# Side-chain swaps in a minibinder against an McjB C-terminal domain protein

The target is a Sphingomonadaceae protein containing a microcin J25-processing protein McjB C-terminal domain, and the sequence used here may be just one domain of it. Its binding site spans an arginine-rich helical stretch, largely nonpolar strands and neighbouring loops.

Target sequence: MEQPGQSVHARVRDILEVLTLLVTARIIVRRTGVRGVADEVRRVRAANPRPPAEDLDLLVQRFHASRSMIPLAAKCLPDTLAFVRYVARRGHFPHVVFGVVPMPFAAHCWSQSGDRILNDAVGHTRAFAPILVL

Starting minibinder, 78 residues: RNIEFEFFSSRKDAEEEFKRKLRELGFSEDAVVPFEPQVLGGDPDFIVRAWFVRDENGNIRLVLVHDIRHDEFIVVKL

Computed backbone of the complex, before any changes:
Amino acid sequence: MEQPGQSVHARVRDILEVLTLLVTARIIVRRTGVRGVADEVRRVRAANPRPPAEDLDLLVQRFHASRSMIPLAAKCLPDTLAFVRYVARRGHFPHVVFGVVPMPFAAHCWSQSGDRILNDAVGHTRAFAPILVL
Amino acid sequence: RNIEFEFFSSRKDAEEEFKRKLRELGFSEDAVVPFEPQVLGGDPDFIVRAWFVRDENGNIRLVLVHDIRHDEFIVVKL
């Protein structure tokens, strides 16, 4: 993989991949909701037993760079699923986490590997108490 | 942490399992706190409501989640 901004082909391929993952994740959520996300997370974990070849921090940066080029409004569950699928194709298997704050009630979902929050669309995910981990 | 969850397509089945786990954990049905339906992350396809119970330390121990748009239920034991 070449650095972003040095190869149009490498960047274009990443953008097209992330777009495909976002669109297909939106379809999964629309059709089957949380059950569909859980099924897809299980499927991608079962499909790739190999150790990762690329550093997770680099993959997070590449996903975010490609995502920023795509004019689709952020939606926490589809965006989280798209990210999880992106890194799963490269040997990383973070969890999808749903969290809540009770008063006033709010809910959010994100991806996490160990203690690390990998995609944080709201910027204060640590305030949410996890209630479901996929 | 050993988080257990199970999906249900039937409200009745989900409620029965939720009540069974309440008894298993020693919680009264009176301890259950409902919360109002919410659209999650600005996505109108992702609307949930839930019922949960907390222990004496404030830790959530059991949740019944309703995925309203898809009419699916999840019982989560923490």

At the start, binder Phe7, His70 and Glu72 meet the target's helical region around Val34 and Arg35. Binder Phe35 and Gln38 rest on target Phe105, while Phe5, Val76 and Leu78 lie along the target's last strand.

All structures and binding effects described here are computed, and only experiments could confirm them. Each step applies one or more swaps to the working design, meaning the best so far, and is judged against it. Swaps carry forward only when the step improves on that design.

1. What does F35T do in a binder loop? Computed binding goes up sharply, and the swap enters the working design. Thr35 touches target Phe105 as the phenylalanine did, but now binder Val48 and Ala50 also reach that ring, and binder Phe52 meets target Val100. The smaller side chain probably lets the binder's second strand settle against this nonpolar patch.

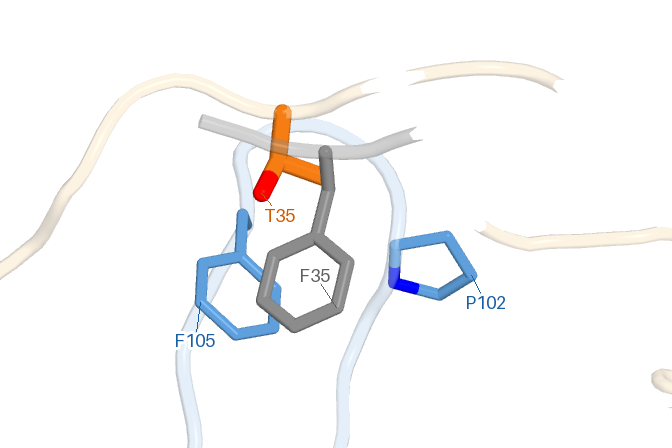
F35T near target Pro102 and Phe105, with the old side chain gray, the new one orange and target residues blue. Here and below, any dashes link polar atoms that lie close in one sampled model; the description keeps to bonds found in a majority of the models.

2. How do the loop swaps S9E/D45W fare? The modelled interface is about the same, so neither is kept. Binder position 9 only grazes target Arg35 either way. Trp45 still leans on target Arg30 but gives up the aspartate's salt bridge to it and the contact with target Val29, suggesting that these are dispensable or replaceable.

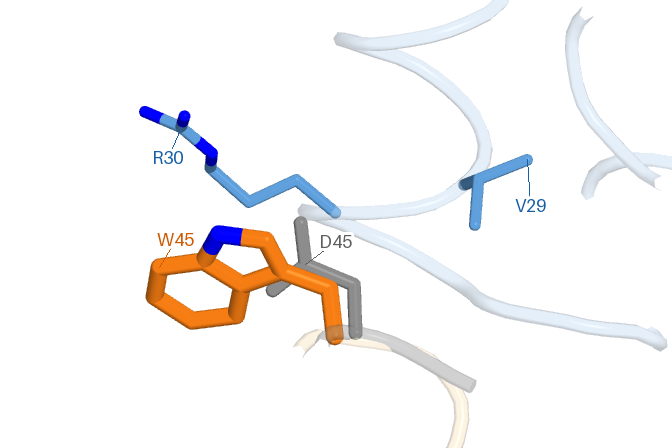
D45W beside target Val29 and Arg30.

3. What follows from F7E/D45Y? Computed binding goes down. On the binder's first strand, Glu7 forms salt bridges with target Arg35 and Arg42, but loses the ring's packing on Val34 and Ala38 and sits near the target's like-charged Asp39. Binder Tyr45 keeps its packing without the bridge to target Arg30. Lost nonpolar contact at position 7 is a plausible cause, though the swaps are not separated.

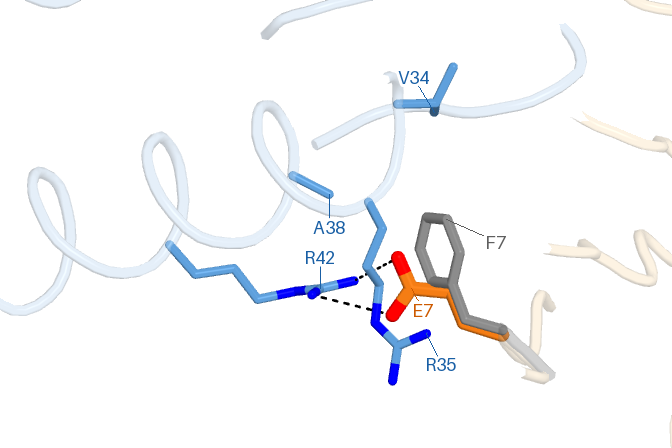
F7E with target Val34, Arg35, Ala38 and Arg42.

4. What is the effect of V76R on the binder's fourth strand? The modelled interface deteriorates. Arg76 still touches target Ile131, but binder Ile3 and Leu78 lose their hold on that residue, and Ile3 also leaves target Pro130. New contacts from binder Phe7 and Val65 evidently do not compensate. A long, charged side chain seems to unsettle this nonpolar cluster.

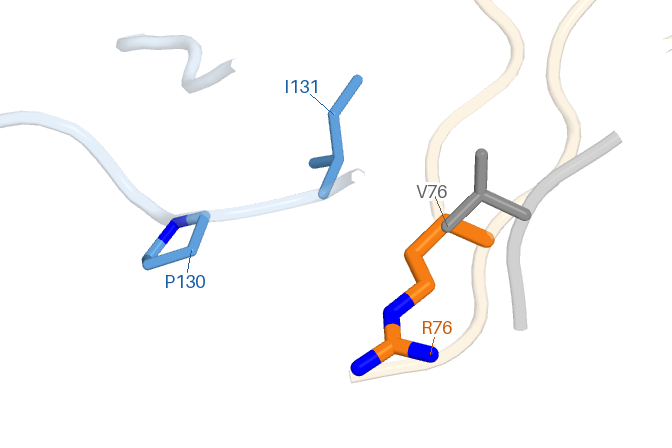
V76R next to target Pro130 and Ile131.

5. How does the second strand respond to V48L/R54F? Computed binding goes up, and both swaps join the working design. Leu48 keeps the valine's contact with target Phe105, while Phe54 rests on target Pro102, which the arginine scarcely reached. Both offer more nonpolar surface to a nonpolar loop, so either or both may be responsible.

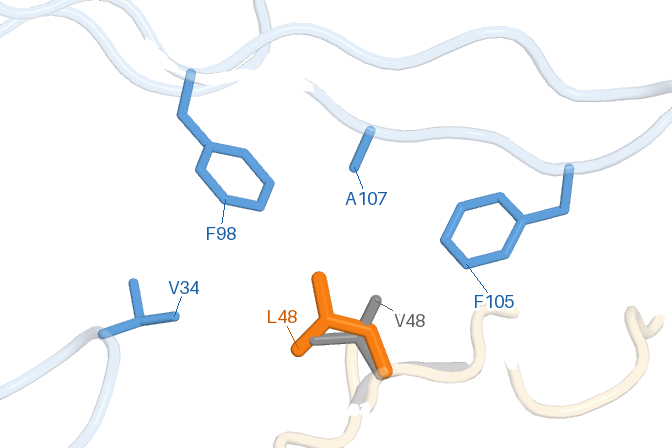
V48L among target Val34, Phe98, Phe105 and Ala107.

6. What happens with F52W/E72Y/V76Y? The modelled interface deteriorates badly. Binder Trp52 keeps the same partners, Tyr76 adds target Leu132, and Tyr72 trades a salt bridge with target Arg35 for hydrogen bonds to the target backbone. Elsewhere, binder Asp67 and His70 lose hydrogen bonds to the backbone of target Val34 and Gly33, and binder Phe5 leaves target Leu134. Three larger side chains together may push their neighbours out of position.

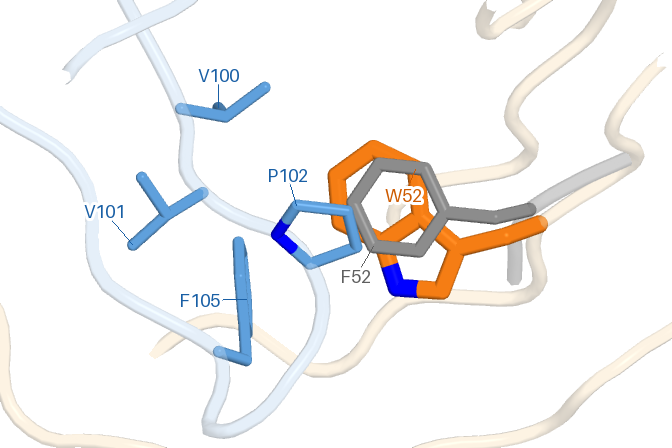
F52W with target Val100, Val101, Pro102 and Phe105.

7. Where does F5S/L48M leave the design? Computed binding holds roughly level, and the working design stays. Binder Ser5 gives up the ring's contacts with target Arg42, Leu132 and Leu134, while Met48 reaches target Val34 as well as Phe105. Either the ring matters little or the two effects offset each other.

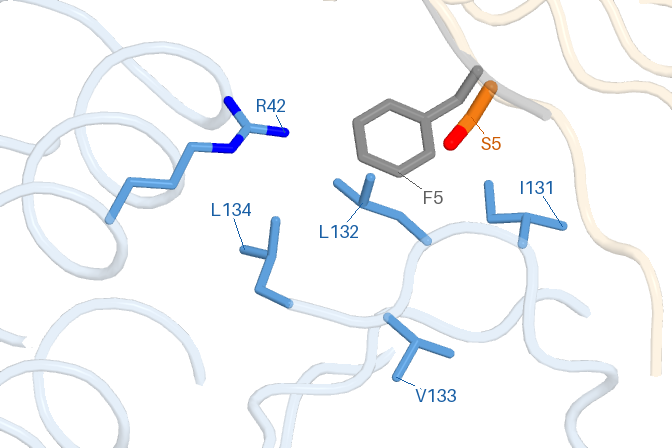
F5S near target Arg42 and the strand from Ile131 to Leu134.

8. What comes of L48M/V63M/E72W? Computed binding goes down. Met48 again adds target Val34, and Met63 on the binder's third strand gains packing against target Val100 and Ile131. However, Trp72 cannot form the salt bridge with target Arg35, and binder Ile60 parts from target Pro102. Added bulk may be the problem, although no single swap can be blamed.

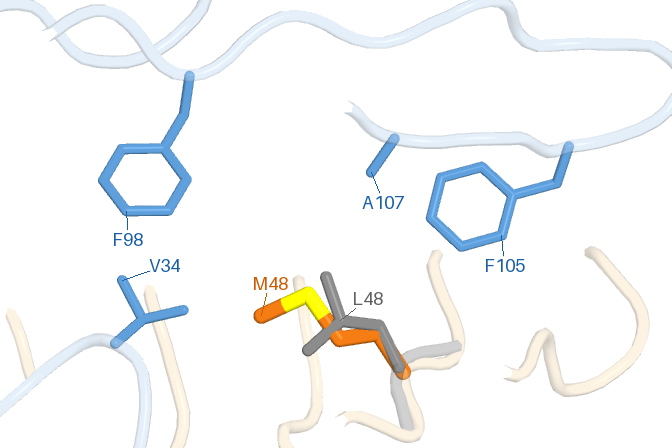
L48M among target Val34, Phe98, Phe105 and Ala107.

9. How does F5Y/F52M compare? The modelled interface deteriorates. Binder Phe52 spans target Val100, Pro102 and Phe105, whereas Met52 holds only Pro102. Tyr5 keeps target Leu132 and Leu134 but loses Arg42. Binder Ile60 and Val76 also lose contacts, while Val63 gains one. A flexible methionine may fill the space beside the target loop less well than a flat ring.

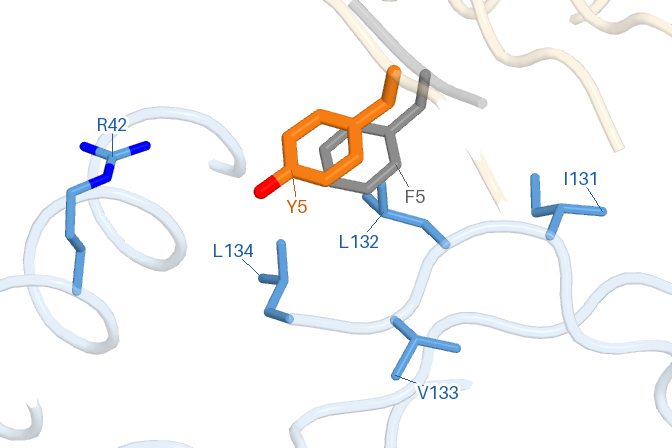
F5Y with target Arg42, Leu132 and Leu134.

10. What does I3H/F52W bring? Computed binding goes down. Binder His3 stays on target Ile131 but replaces packing on Pro130 with a hydrogen bond to its backbone. Trp52 touches the same target residues as the phenylalanine. Polarity at binder position 3 or bulk at 52 could be costly, and the contacts do not settle which.

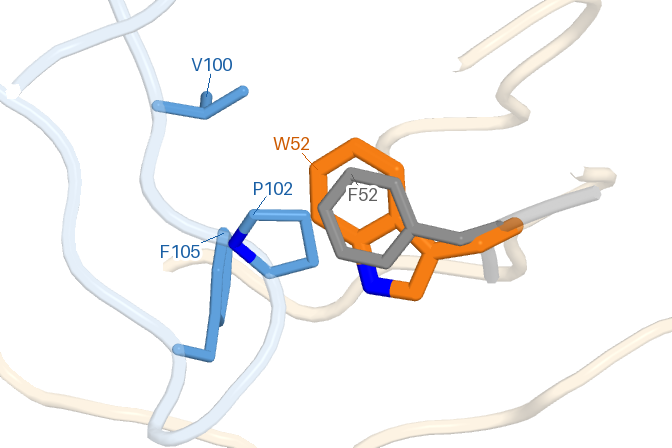
F52W beside target Val100, Pro102 and Phe105.

11. What is the result of L48V/I74M/V76M? The modelled interface deteriorates. These binder strand positions keep their respective target partners, Phe105, Val34 and Ile131, and Met76 adds target Leu132, so the contacts offer no clear explanation. Undoing the leucine from step 5 may contribute, as may the cost of holding two flexible methionines still.

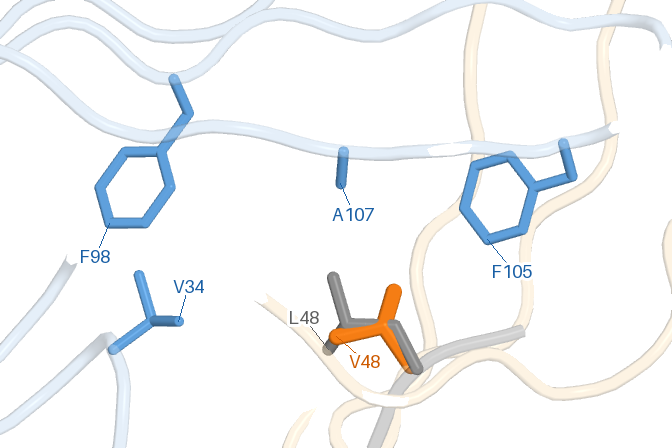
L48V with target Val34, Phe98, Phe105 and Ala107.

12. How does F5Y/V39P/F46V turn out? The modelled interface improves, and the working design takes all three swaps. Tyr5 again loses target Arg42, Pro39 only brushes target Ala107, and Val46 gives up the ring's packing on target Val34, Cys76 and Leu77. The gains appear nearby: binder Leu40 meets target Leu77 and Phe98, and binder Gly41 forms a backbone-to-backbone hydrogen bond with target Ala107. A stiffer proline and a smaller valine may together let this binder loop seat more closely.

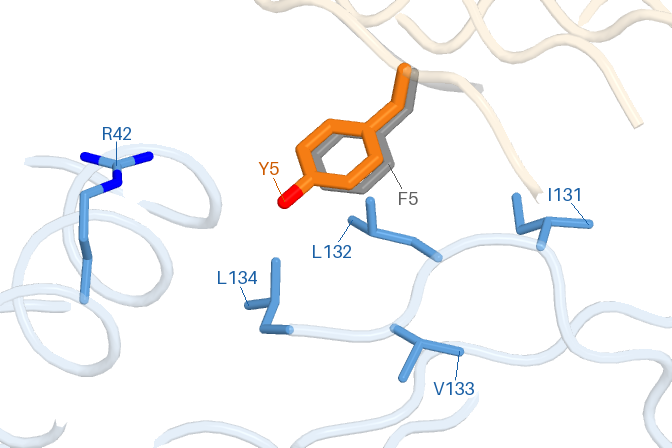
F5Y alongside target Arg42 and residues Ile131 to Leu134.

13. What do the swaps Q38V/V76I do? Computed binding hardly moves, and neither is retained. Binder Val38 keeps target Phe105 and Ile76 keeps target Ile131, though binder Phe54 slips off target Met103. Both positions appear to accept a compact, branched nonpolar side chain.

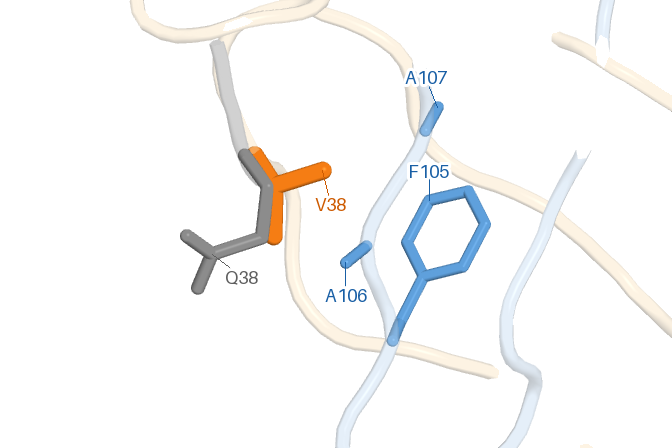
Q38V near target Phe105, Ala106 and Ala107.

14. What about R49K on the second strand? The modelled interface is essentially unchanged. Binder Arg49 only skims target Phe105, and the lysine keeps the charge while making no lasting target contact. This position seems to contribute little.

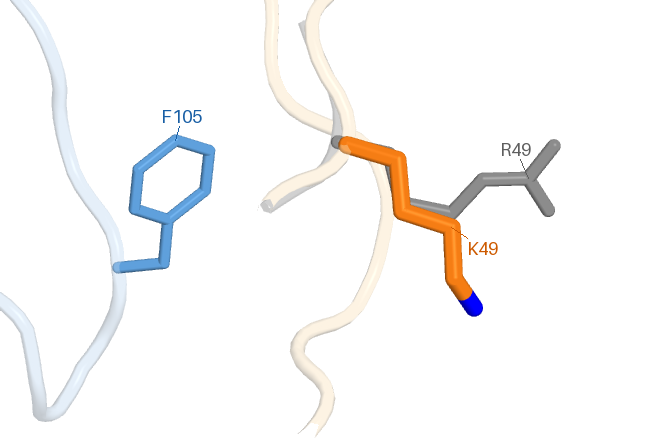
R49K with target Phe105.

15. How does E72Q affect the design? Computed binding stays about level. Binder Gln72 still lies against target Arg35, with a hydrogen bond in place of the salt bridge. Because this swap stands alone, it suggests that a negative charge is not required here.

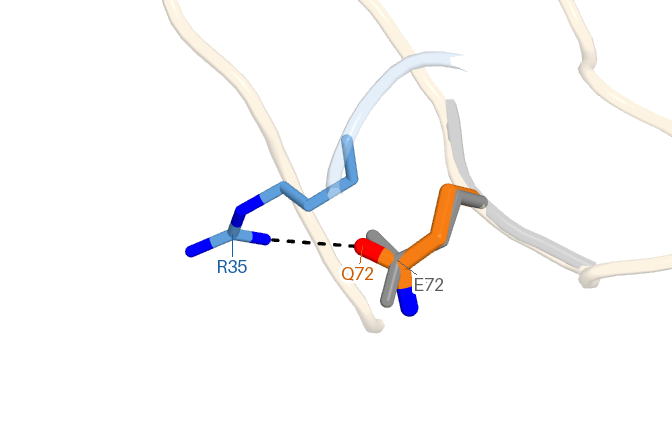
E72Q beside target Arg35.

16. What happens under E36L/E72S? The modelled interface neither improves nor deteriorates appreciably. Binder loop position 36 remains at the fringe of target Phe105, while Ser72 loses the salt bridge and most contact with target Arg35. That makes the missing bridge alone an unlikely explanation for steps 6 and 8.

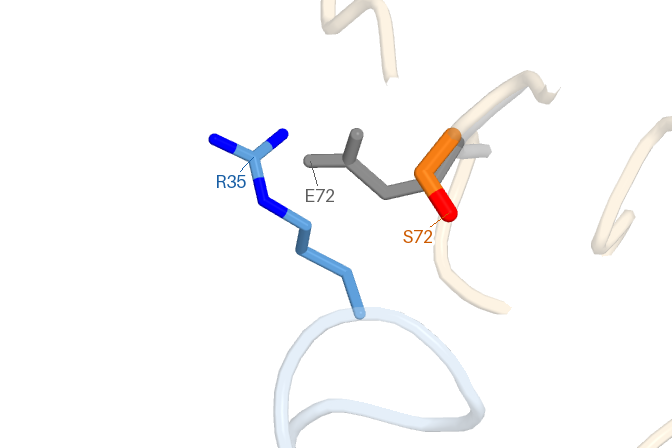
E72S next to target Arg35.

17. Where does E36V/R49W lead? Computed binding is much as before. Binder Val36, like the glutamate, scarcely reaches target Phe105, and Trp49 loses even the arginine's faint contact with it. Nonpolar side chains apparently add little where they have no target surface to cover.

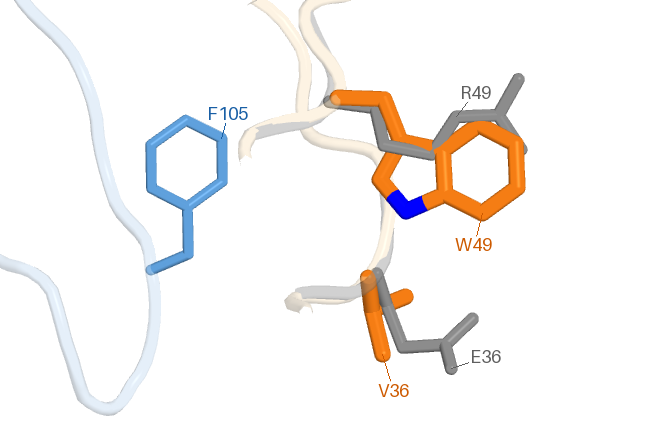
E36V/R49W with target Phe105.

18. How do the loop swaps D43Y/L78Y perform? The modelled interface deteriorates. Binder Tyr43 spreads across target Val29, Lys75 and Pro78, but the salt bridges to Lys75 from binder positions 43 and 45 both disappear. Binder Tyr78 moves from target Ile131 to Pro130, hydrogen-bonding to its backbone. Binder Ile3 and Phe7 gain contacts as Tyr5 and His70 lose some. The lost charge pairing or the shift along the target's last strand could account for the decline.

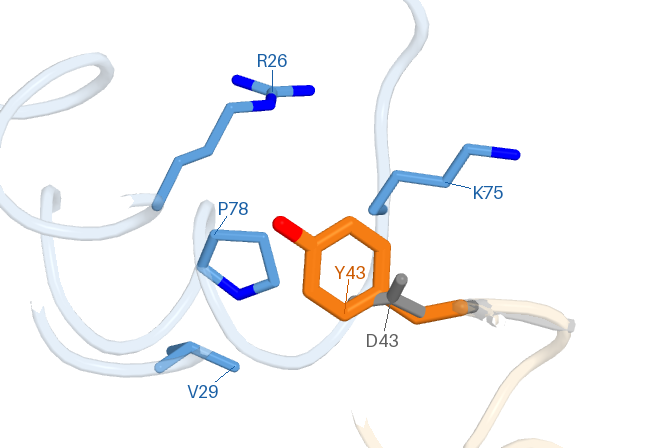
D43Y among target Arg26, Val29, Lys75 and Pro78.

19. What does the loop swap I60M change? Computed binding shows no clear shift, so the working design stands. Binder Met60 touches target Val100 instead of Pro102, and binder Phe54 loses target Met103. This looks like a roughly even exchange of nonpolar contacts.

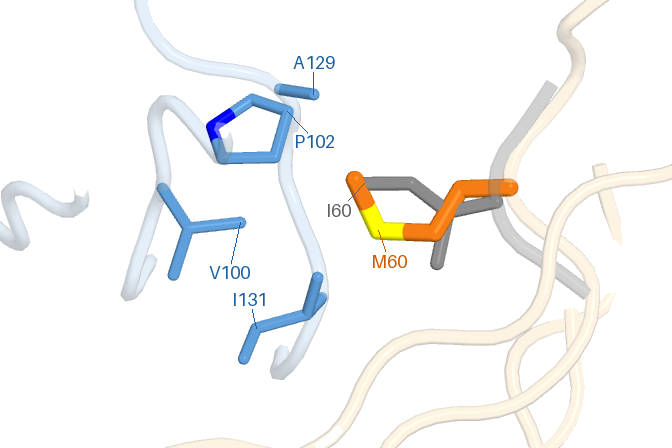
I60M with target Val100, Pro102, Ala129 and Ile131.

The best design overall comes from step 12 and carries F5Y/F35T/V39P/F46V/V48L/R54F. Its computed binding is far above that of the start, and its interface is predicted with confidence.

Final sequence: RNIEYEFFSSRKDAEEEFKRKLRELGFSEDAVVPTEPQPLGGDPDVILRAWFVFDENGNIRLVLVHDIRHDEFIVVKL

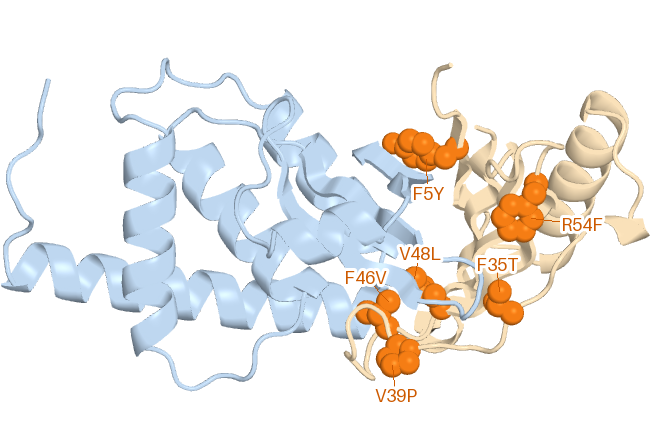
The final complex, with the target pale blue, the binder pale orange and side chains that differ from the start as orange spheres.

The predictions favor, above all, a close nonpolar fit around target Val100, Pro102 and Phe105. At binder position 35, the small threonine is much preferred to phenylalanine, with Leu48, Ala50, Phe52 and Phe54 covering the patch. They also favor the binder loop containing Pro39 and Val46, introduced together with Tyr5, in which Leu40 lies against target Leu77 and Phe98 and binder Gly41 bonds to the backbone of target Ala107.

Around this core, the favored binder keeps Phe7 on target Val34 and Ala38, and uses its Asp67 and His70 to hydrogen-bond to the target backbone between Val29 and Val34. Acidic side chains at binder positions 43 and 45 face target Lys75. Aliphatic ones at positions 3, 63, 76 and 78 surround target Ile131, with valine or isoleucine suiting 76. Binder positions 36 and 49 are permissive, and 72 accepts glutamate, glutamine or serine.

The predictions argue most directly against phenylalanine at binder position 35 and arginine at 76. With less certainty, because those swaps come in groups, they also discourage replacing binder Phe7 or Phe52 and putting large aromatic rings at 43, 72, 76 or 78. On this target, they appear to favor side chains that leave room for their neighbours to make contact.